Edits to a minibinder against a VRR-NUC domain-containing protein

Target, a VRR-NUC domain-containing protein: MLERDIEAYLVKRCKEIGALCDKFTSPQRRSVPDRLITFGGRVLFVELKATGKKPTEAQVRDHERRRAAGAEVVWTDSKEGVDRLLERLQPGWYQRVDPEFKVVC

Starting binder: SRREREVVRFMRRIERLARGSEKSARRAMRELLRYFSSPENRRAAKRLLRRKGALPSILYALLIIASEGEVKNFRTVAKAVVRVLERQ

A model of the two together, with the target as the first chain:
């Protein structure tokens, strides 16, 4: 599945639950997360990848900087992963995030 | 507390500035970074966010966005922070 297919699914699901799903860019930085999700007093930076692809080394370093600063950053390569990260935004979102911050089923 | 009320007033002003011109939004970014350079102000904001059912990460996301100078996302997240702080 292409990255754009997974991103389109995220946008659709955010619209369904009333979450904002904005493209994220940074004037000062490259390799930043693709999307910024805002819902219910939560903000989540999300990187989307094609099926079986992982964040690049530059992306991992950027994600780590954002997490160290106190922000929430995750990534996924599947529609199932999108569903899981949106559960995290709602009450009762107890969901295991693996050690690499990949949202898994 | 008195500091928590000051944080709310400050954040309302920041959000108002963020909705203005790009120049006004960039002023809000600078003032936000200066205000929350104070550990006391950060602690008060975190206590208030927690009491309102939110995570401190929303504040840190706002600070990161301000430090990077991205105006559109700054406006969005600043609005979200104020809505949390104004919950009953």
């Amino acid at each position: 599945m292409l990255e754009r297919d997974i991103e389109a699914y995220l946008v659709k699901r955010c619209k369904e639950i009333g979450a904002l799903c904005d493209k994220f860019t940074s004037p000062q930085r490259r390799s930043v997360p693709d999307r910024l999700i805002t819902f219910g007093g939560r903000v989540l930076f999300v990187e989307l990848k094609a099926t079986g692809k992982k964040p690049t080394e530059a992306q991992v370093r950027d994600h780590e900087r954002r997490r160290a600063a106190g922000a929430e950053v995750v990534w996924t390569d599947s529609k199932e992963g999108v569903d899981r990260l949106l559960e995290r935004l709602q009450p009762g979102w107890y969901q295991r995030v693996d050690p690499e911050f990949k949202v898994v089923c | 507390s008195r500091r928590e009320r000051e944080v709310v007033r400050f954040m309302r002003r920041i959000e108002r500035l963020a909705r203005g011109s790009e120049k006004s939004a960039r002023r809000a970014m600078r003032e936000l970074l200066r205000y929350f350079s104070s550990p006391e102000n950060r602690r008060a904001a975190k206590r208030l966010l927690r009491r309102k059912g939110a995570l401190p990460s929303i504040l840190y996301a706002l600070l990161i966005i301000a430090s990077e100078g991205e105006v559109k996302n700054f406006r969005t997240v600043a609005k979200a922070v104020v809505r949390v702080l104004e919950r009953q």

All structures and binding outcomes here were computed by a predictive model, and none was measured in an experiment.

1. The first trial applied Y60->W, E70->H and R87->K to the starting binder, which served as the parent. Y60 lay against target A69 and G70, E70 touched target P27, and R87 hydrogen-bonded to the backbone of target G40. With these edits, binding was predicted to weaken greatly. The variant could not be placed reliably on the target. Three separate sites had changed, so the loss could not be assigned to any one.

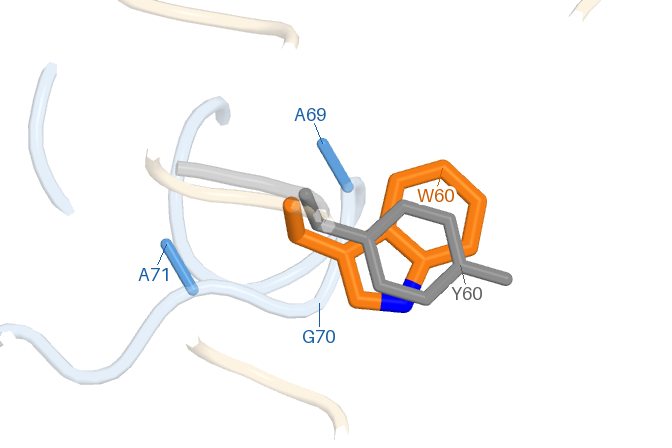
Y60->W near target A69, G70 and A71, with the old side chain in gray, the new one in orange and target residues in blue. Each close-up shows one of several predicted models, with close polar atoms joined by dashes; the text follows the consensus of the predictions, so the two can differ.

2. Next came I58->Y, Y60->F and S67->G, all in the binder's fourth helix. I58 rested on target G41 and V43, Y60 on target A69 and G70, and S67 made a backbone hydrogen bond with target Q28. Against the parent, the variant was predicted to bind far more weakly. No dependable complex emerged. Tyrosine may have been too bulky at 58, or glycine may have loosened the helix.

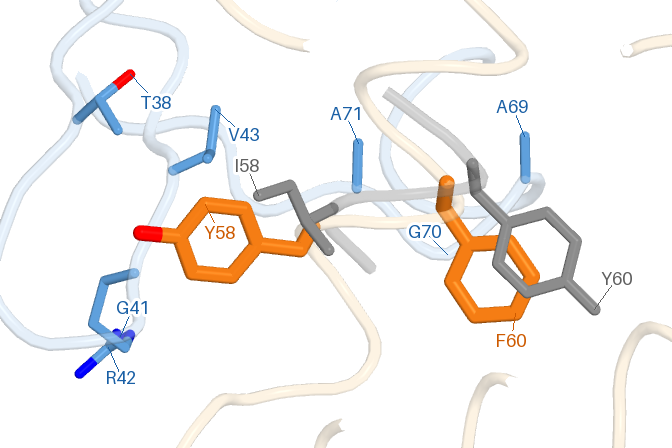
I58->Y and Y60->F with target G41, V43, A69 and G70.

3. This trial combined I58->N, I64->W and R87->N. I58 covered target G41 and V43, I64 sat against target R66 and A69, and R87 bonded to the backbone of target G40. The predicted outcome was a large loss, with no trustworthy binding position. Asparagine would bring a polar group to a nonpolar contact, and tryptophan might crowd the target's helix, though neither was tested alone.

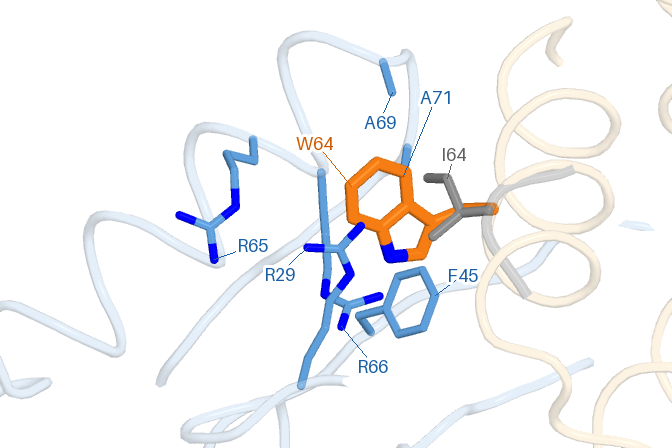
I64->W beside target F45, R66 and A69.

4. The edits were S57->L, I65->W and T76->L. S57 hydrogen-bonded to target E72, I65 nestled against target L36 and F45, and T76 only grazed target L20, D22 and T38. When these entered the parent, modelled binding was much weakened and the arrangement of the complex became uncertain. Leucine has no hydroxyl to offer target E72, and tryptophan may have overfilled the hydrophobic site at 65.

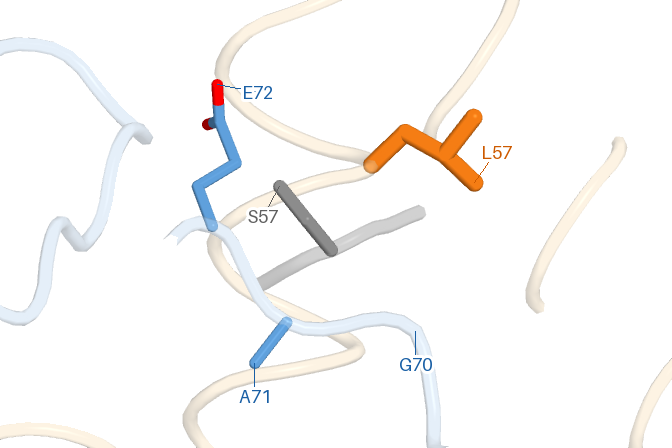
S57->L near target A71 and E72, overlaid on the parent's pose.

5. This variant carried L55->N, Y60->Q and E68->I. L55 leaned on target R42, Y60 on target A69 and G70, and E68 formed salt bridges with target R29 and R66. Once the edits were applied, the expected hold on the target weakened sharply. The model found no convincing placement. Removing an acid from between arginines was one plausible cause, as was making two largely nonpolar contacts polar.

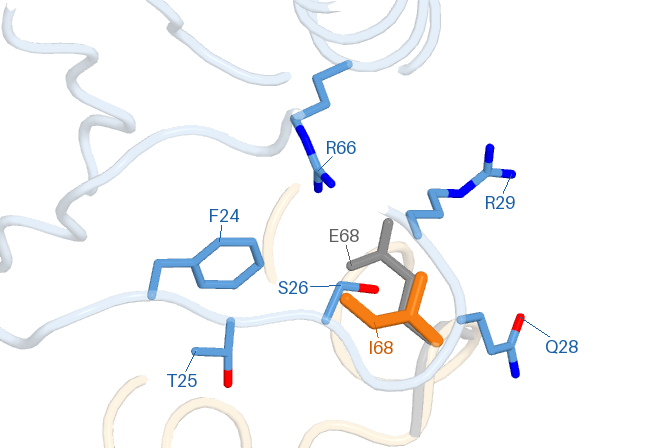
E68->I among target S26, R29 and R66, overlaid on the parent's pose.

6. The trial joined L55->Q, G69->A and N73->I. L55 touched target R42, the binder's loop residue G69 brushed target P27, and N73 lay against target F24 and L36. Of variant and parent, the variant was computed to bind much more weakly.

The new Q55 kept its contact with target R42 and added a backbone hydrogen bond to target G41. Binder A69 and I73 both met target F24, but position 73 lost target L36. Binder E68 gained a hydrogen bond to the backbone at target S26 and a salt bridge to target R65. These mostly added contacts did not explain so large a loss.

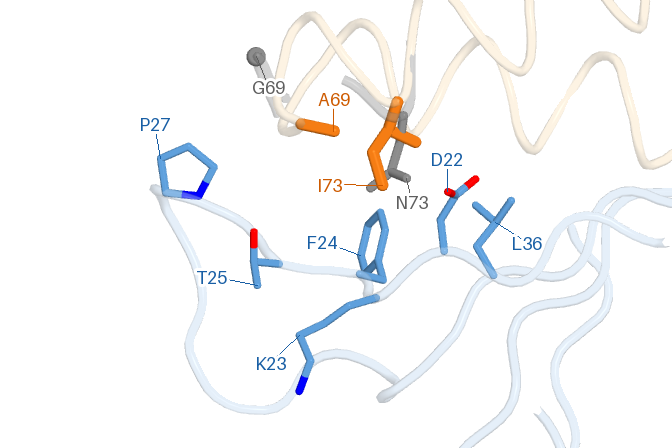
N73->I and G69->A with target F24, P27 and L36.

7. Here the edits were V7->I, S67->K and A80->E. V7, in the first helix, had no lasting target contact, S67 made its backbone bond with target Q28, and A80, in the fifth helix, scarcely reached target T38. The predicted result for binding was an improvement, and the variant became the parent.

I7 stayed clear of the target, and K67 kept the backbone bond. E80 now lay against target T38 and G41 and hydrogen-bonded to the latter's backbone. A longer polar side chain reaching the target's glycine loop was the likeliest source of the gain, although the trial did not isolate it.

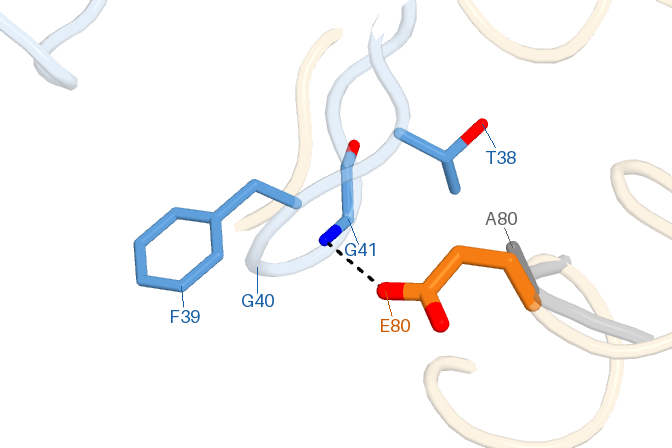
A80->E beside target T38, G40 and G41.

8. The new parent received L55->I, I58->W and I64->E. L55 contacted target R42, I58 target G41 and V43, and I64 target R66 and A69. With these introduced, predicted binding fell steeply, and no reliable pose remained. Tryptophan may not have fitted against the target's strand. Glutamate at 64 could in principle pair with target R66, but it gave up hydrophobic surface next to target A69.

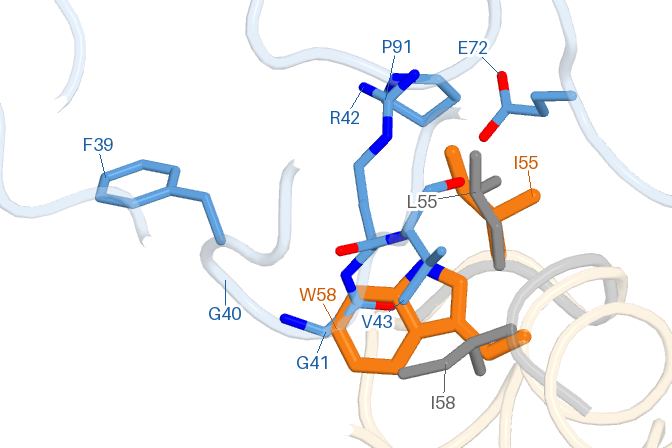
L55->I and I58->W with target G41, R42 and V43, overlaid on the parent's pose.

9. The edits were I58->N, E68->Y and R87->L. I58 sat on target G41 and V43, while R87 now only skimmed target G40 and G41. E68 hydrogen-bonded to target S26 and formed salt bridges with target R29, R65 and R66, though it lay near the like-charged target D62. With these edits, binding was expected to weaken severely. The binder's position was left unresolved. Both a polar residue at 58 and an uncharged one at 68 had appeared in earlier losses, so either could have been responsible.

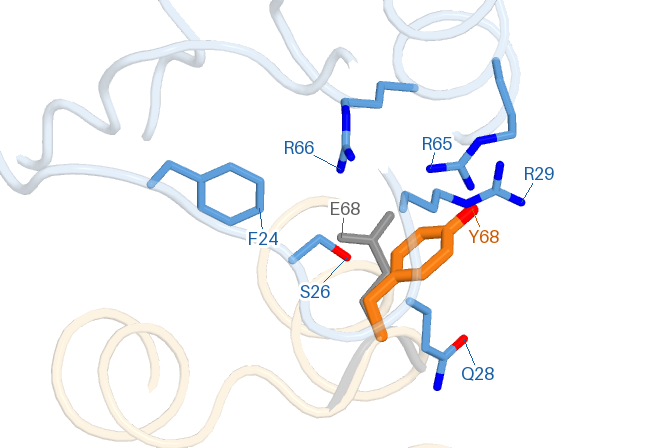
E68->Y among target S26, R29, R65 and R66, overlaid on the parent's pose.

10. The single edit I58->M changed the side chain lying over target G41 and V43. Compared with the parent, the variant was predicted to bind more tightly, and it was carried forward.

M58 kept the same partners. Binder L55 gained a backbone-to-backbone hydrogen bond with target G41, while binder E80 stopped lying against that glycine. Methionine is hydrophobic but unbranched and flexible, so it probably let the neighboring binder loop settle against the target. That reading also fitted the losses seen with bulky rings or a short polar side chain here.

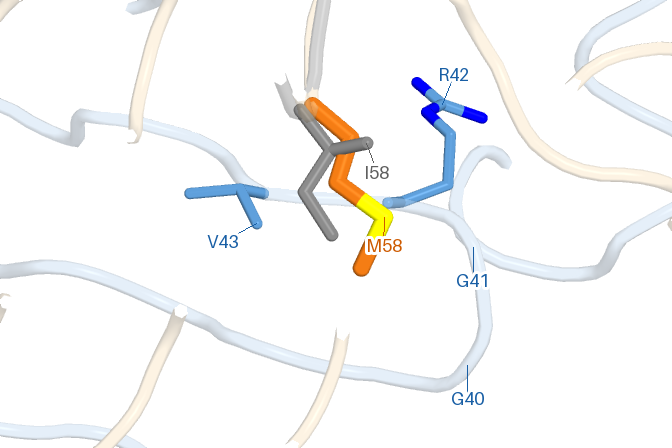
I58->M over target G41, R42 and V43.

11. N73->P was tried alone, at a residue of the fifth helix that touched target F24 and L36. The computed outcome was a large loss of binding, and the variant had no well-defined place on the target. Proline restricts the backbone and cannot donate a hydrogen bond, so it may have distorted this end of the helix. Like isoleucine earlier, it also removed the side-chain amide.

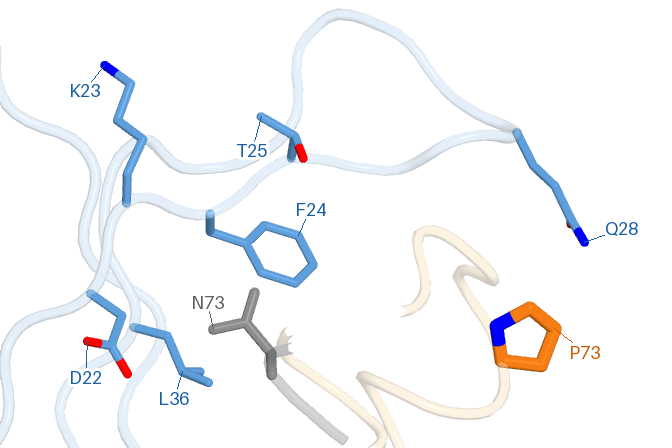
N73->P near target K23, F24, T25 and L36, overlaid on the parent's pose.

12. This trial made A54->L, A61->V and E68->D. A54 was close against target G41 and A61 against target V43, while E68 bonded to target S26 and paired with target R65 and R66. When these were introduced, modelled binding was greatly weakened, with no credible complex. The alanines may have occupied spaces too tight for branched side chains, and aspartate, though still negative, may have lacked the reach of glutamate.

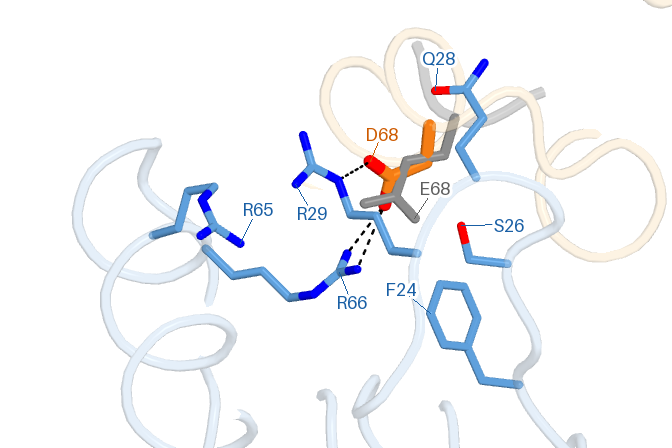
E68->D facing target S26, R65 and R66.

13. The lone edit E70->D shortened the binder loop residue that rested on target P27. With it applied, binding was predicted to weaken markedly.

D70 made only glancing contact with target F24, T25 and P27. Farther away, binder I65 lost target F45 and binder N73 lost target F24. Aspartate holds its charge close to the backbone and may have shifted the loop, disturbing the nearby hydrophobic contacts.

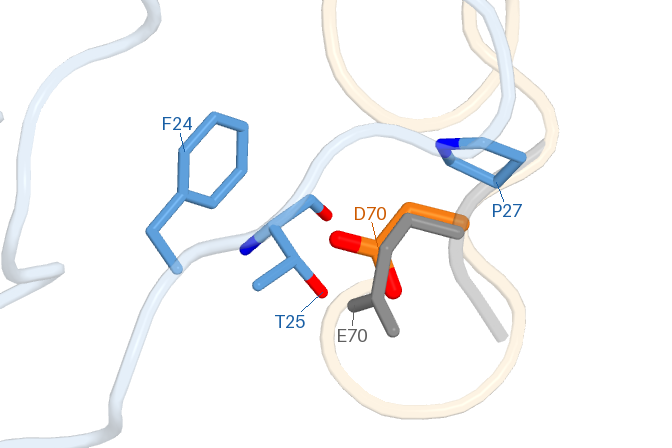
E70->D beside target F24, T25 and P27.

14. The edits were A54->R, L55->F and R87->H. A54 touched target G41, L55 bonded to that glycine's backbone and lay against target R42 and Y94, and R87 was at the fringe of target G40 and G41. Set against the parent, the variant was expected to bind far less well. It could not be docked with any certainty. As in trial 12, a large residue at 54 may have blocked the close approach to the glycine loop.

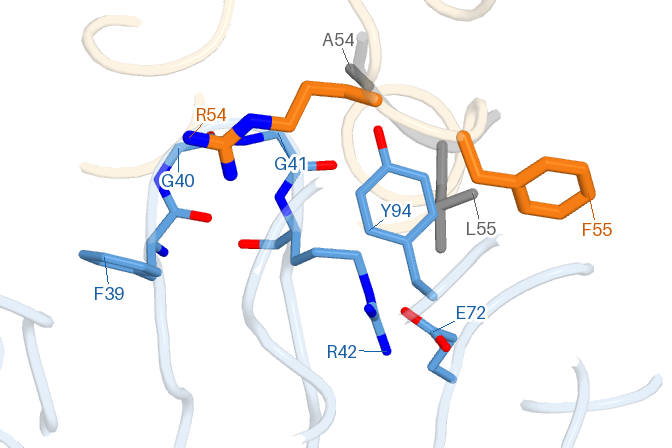
L55->F and A54->R with target G41, R42 and Y94, overlaid on the parent's pose.

15. This trial brought together L55->R, E70->A and E86->R. L55 had its backbone bond to target G41 and its contacts with target R42 and Y94, E70 rested on target P27, and E86 had no persistent target contact. The predicted effect on binding was an improvement, and this variant became the parent.

R55 kept the backbone bond and the contact with target R42, despite their like charges. It lost target Y94 but formed a salt bridge with target E72. Binder A70 only brushed target F24, T25 and P27, and R86 stayed off the interface. Binder I65 regained target L36, and binder N73 added hydrogen bonds to the backbone of target K23 and T25.

The salt bridge and the new bonds from N73 were both plausible contributors. Since binder A70 touched as little as D70 had, the loss in trial 13 probably reflected aspartate itself more than the fading contact with target P27.

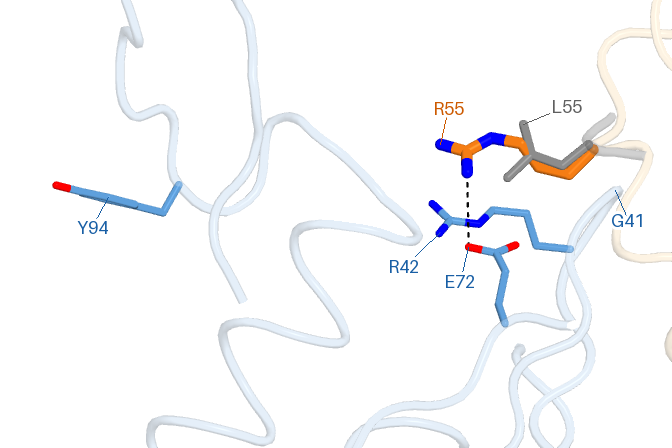
L55->R with target G41, R42, E72 and Y94.

16. E68->F was made alone. The glutamate hydrogen-bonded to target S26, lay along target R29 and formed a salt bridge with target R66. When phenylalanine was introduced, predicted binding was much weakened.

F68 touched target F24, S26, R29, V32 and R66. Binder A61 and I64 both gained target F45, although I64 lost target A69. The broader nonpolar contact apparently could not replace the hydrogen bond and charge pairing, which suggested that this arginine-rich site needed an acid.

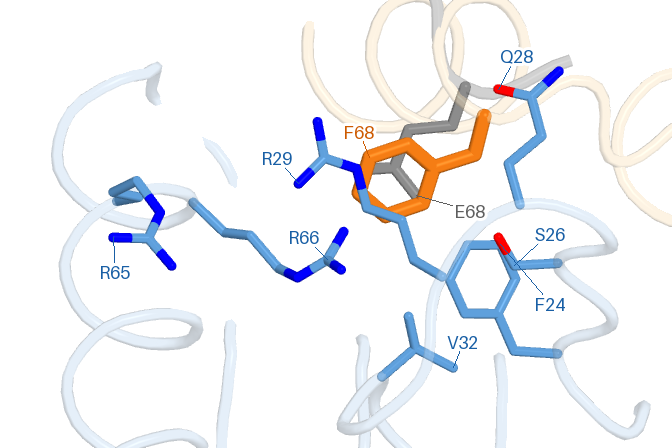
E68->F among target F24, S26, R29, V32 and R66.

17. The edits were E68->M, A70->L and E80->N. E68 engaged target S26, R29 and R66, and A70 lightly touched target F24, T25 and P27. E80 lay against target T38 and G40 and bonded to the latter's backbone. With all three applied, binding was computed to drop heavily.

M68 and L70 both settled on target F24, while N80 retained target T38 and the backbone bond. Binder M58 gained target R42, and binder A61 and I64 gained target F45. However, binder K67 lost its bond to target Q28, and binder N73 its bond to target T25. Trading polar links for nonpolar contact again seemed costly.

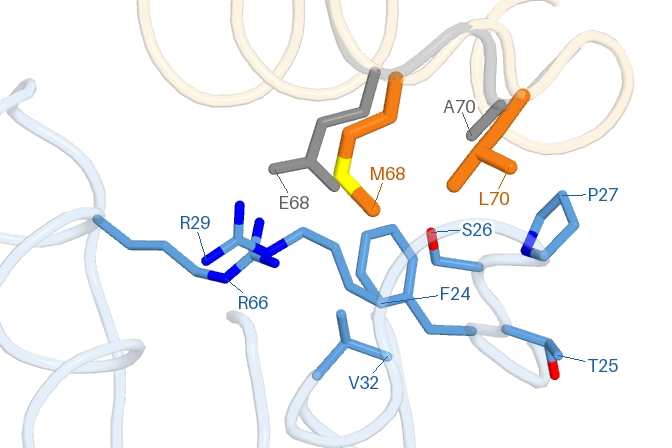
E68->M and A70->L with target F24, S26, R29 and R66.

18. This trial combined A54->S, R55->Q and I65->L. A54 touched target G41, and I65 sat against target L36 and F45. R55 bonded to the backbone of target G41, lay along target R42 and paired with target E72. Relative to the parent, the variant was predicted to bind much more weakly, and its placement was unreliable. Glutamine could not form the salt bridge, and even modest changes at 54 and 65 may have spoiled a close fit.

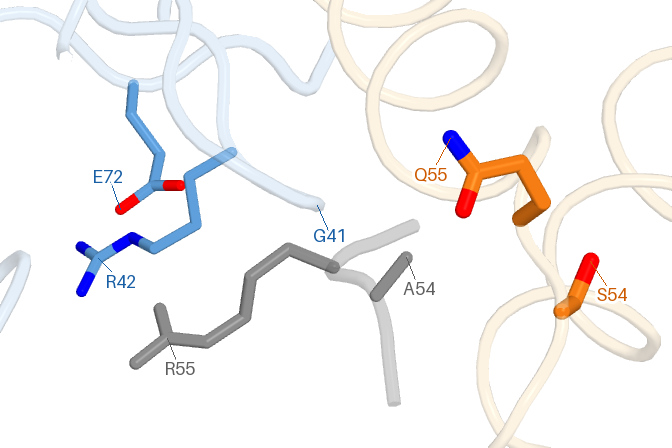
R55->Q and A54->S near target G41, R42 and E72, overlaid on the parent's pose.

The best design overall came from trial 15. It carried V7->I, L55->R, I58->M, S67->K, E70->A, A80->E and E86->R, and was predicted to bind far better than the starting binder, with a confidently modelled interface.

Final binder: SRREREIVRFMRRIERLARGSEKSARRAMRELLRYFSSPENRRAAKRLLRRKGARPSMLYALLIIAKEGAVKNFRTVAKEVVRVLRRQ

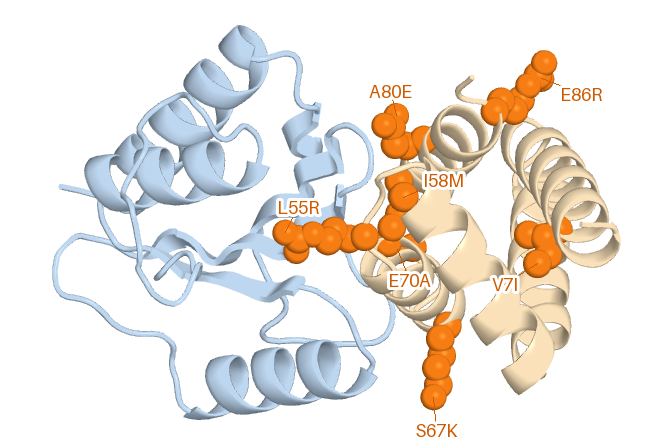
The final complex, with the target in pale blue, the binder in pale orange and side chains that differ from the start as orange spheres.

The predictions favored a closely fitted hydrophobic core. Binder M58, A61 and V77 covered target V43, I65 met target L36 and F45, and Y60 and I64 lay around target A69. Flexible methionine was preferred to isoleucine at 58, and variants with larger residues at 54, 61, 64 or 65 all fared poorly, though always alongside other edits.

Around that core, the predictions favored specific polar partners: glutamate at binder 68 for target S26 and R66, asparagine at 73 for the backbone of target K23 and T25, and serine at 57 with arginine at 55 for target E72. The target's G40 and G41 loop offered backbone hydrogen bonds to binder R55 and E80.

The clearest things to avoid, each predicted to be costly as a single edit, were phenylalanine at binder 68, aspartate at 70 and proline at 73. More generally, the predictions did not reward extra nonpolar contact gained at the expense of a salt bridge or hydrogen bond.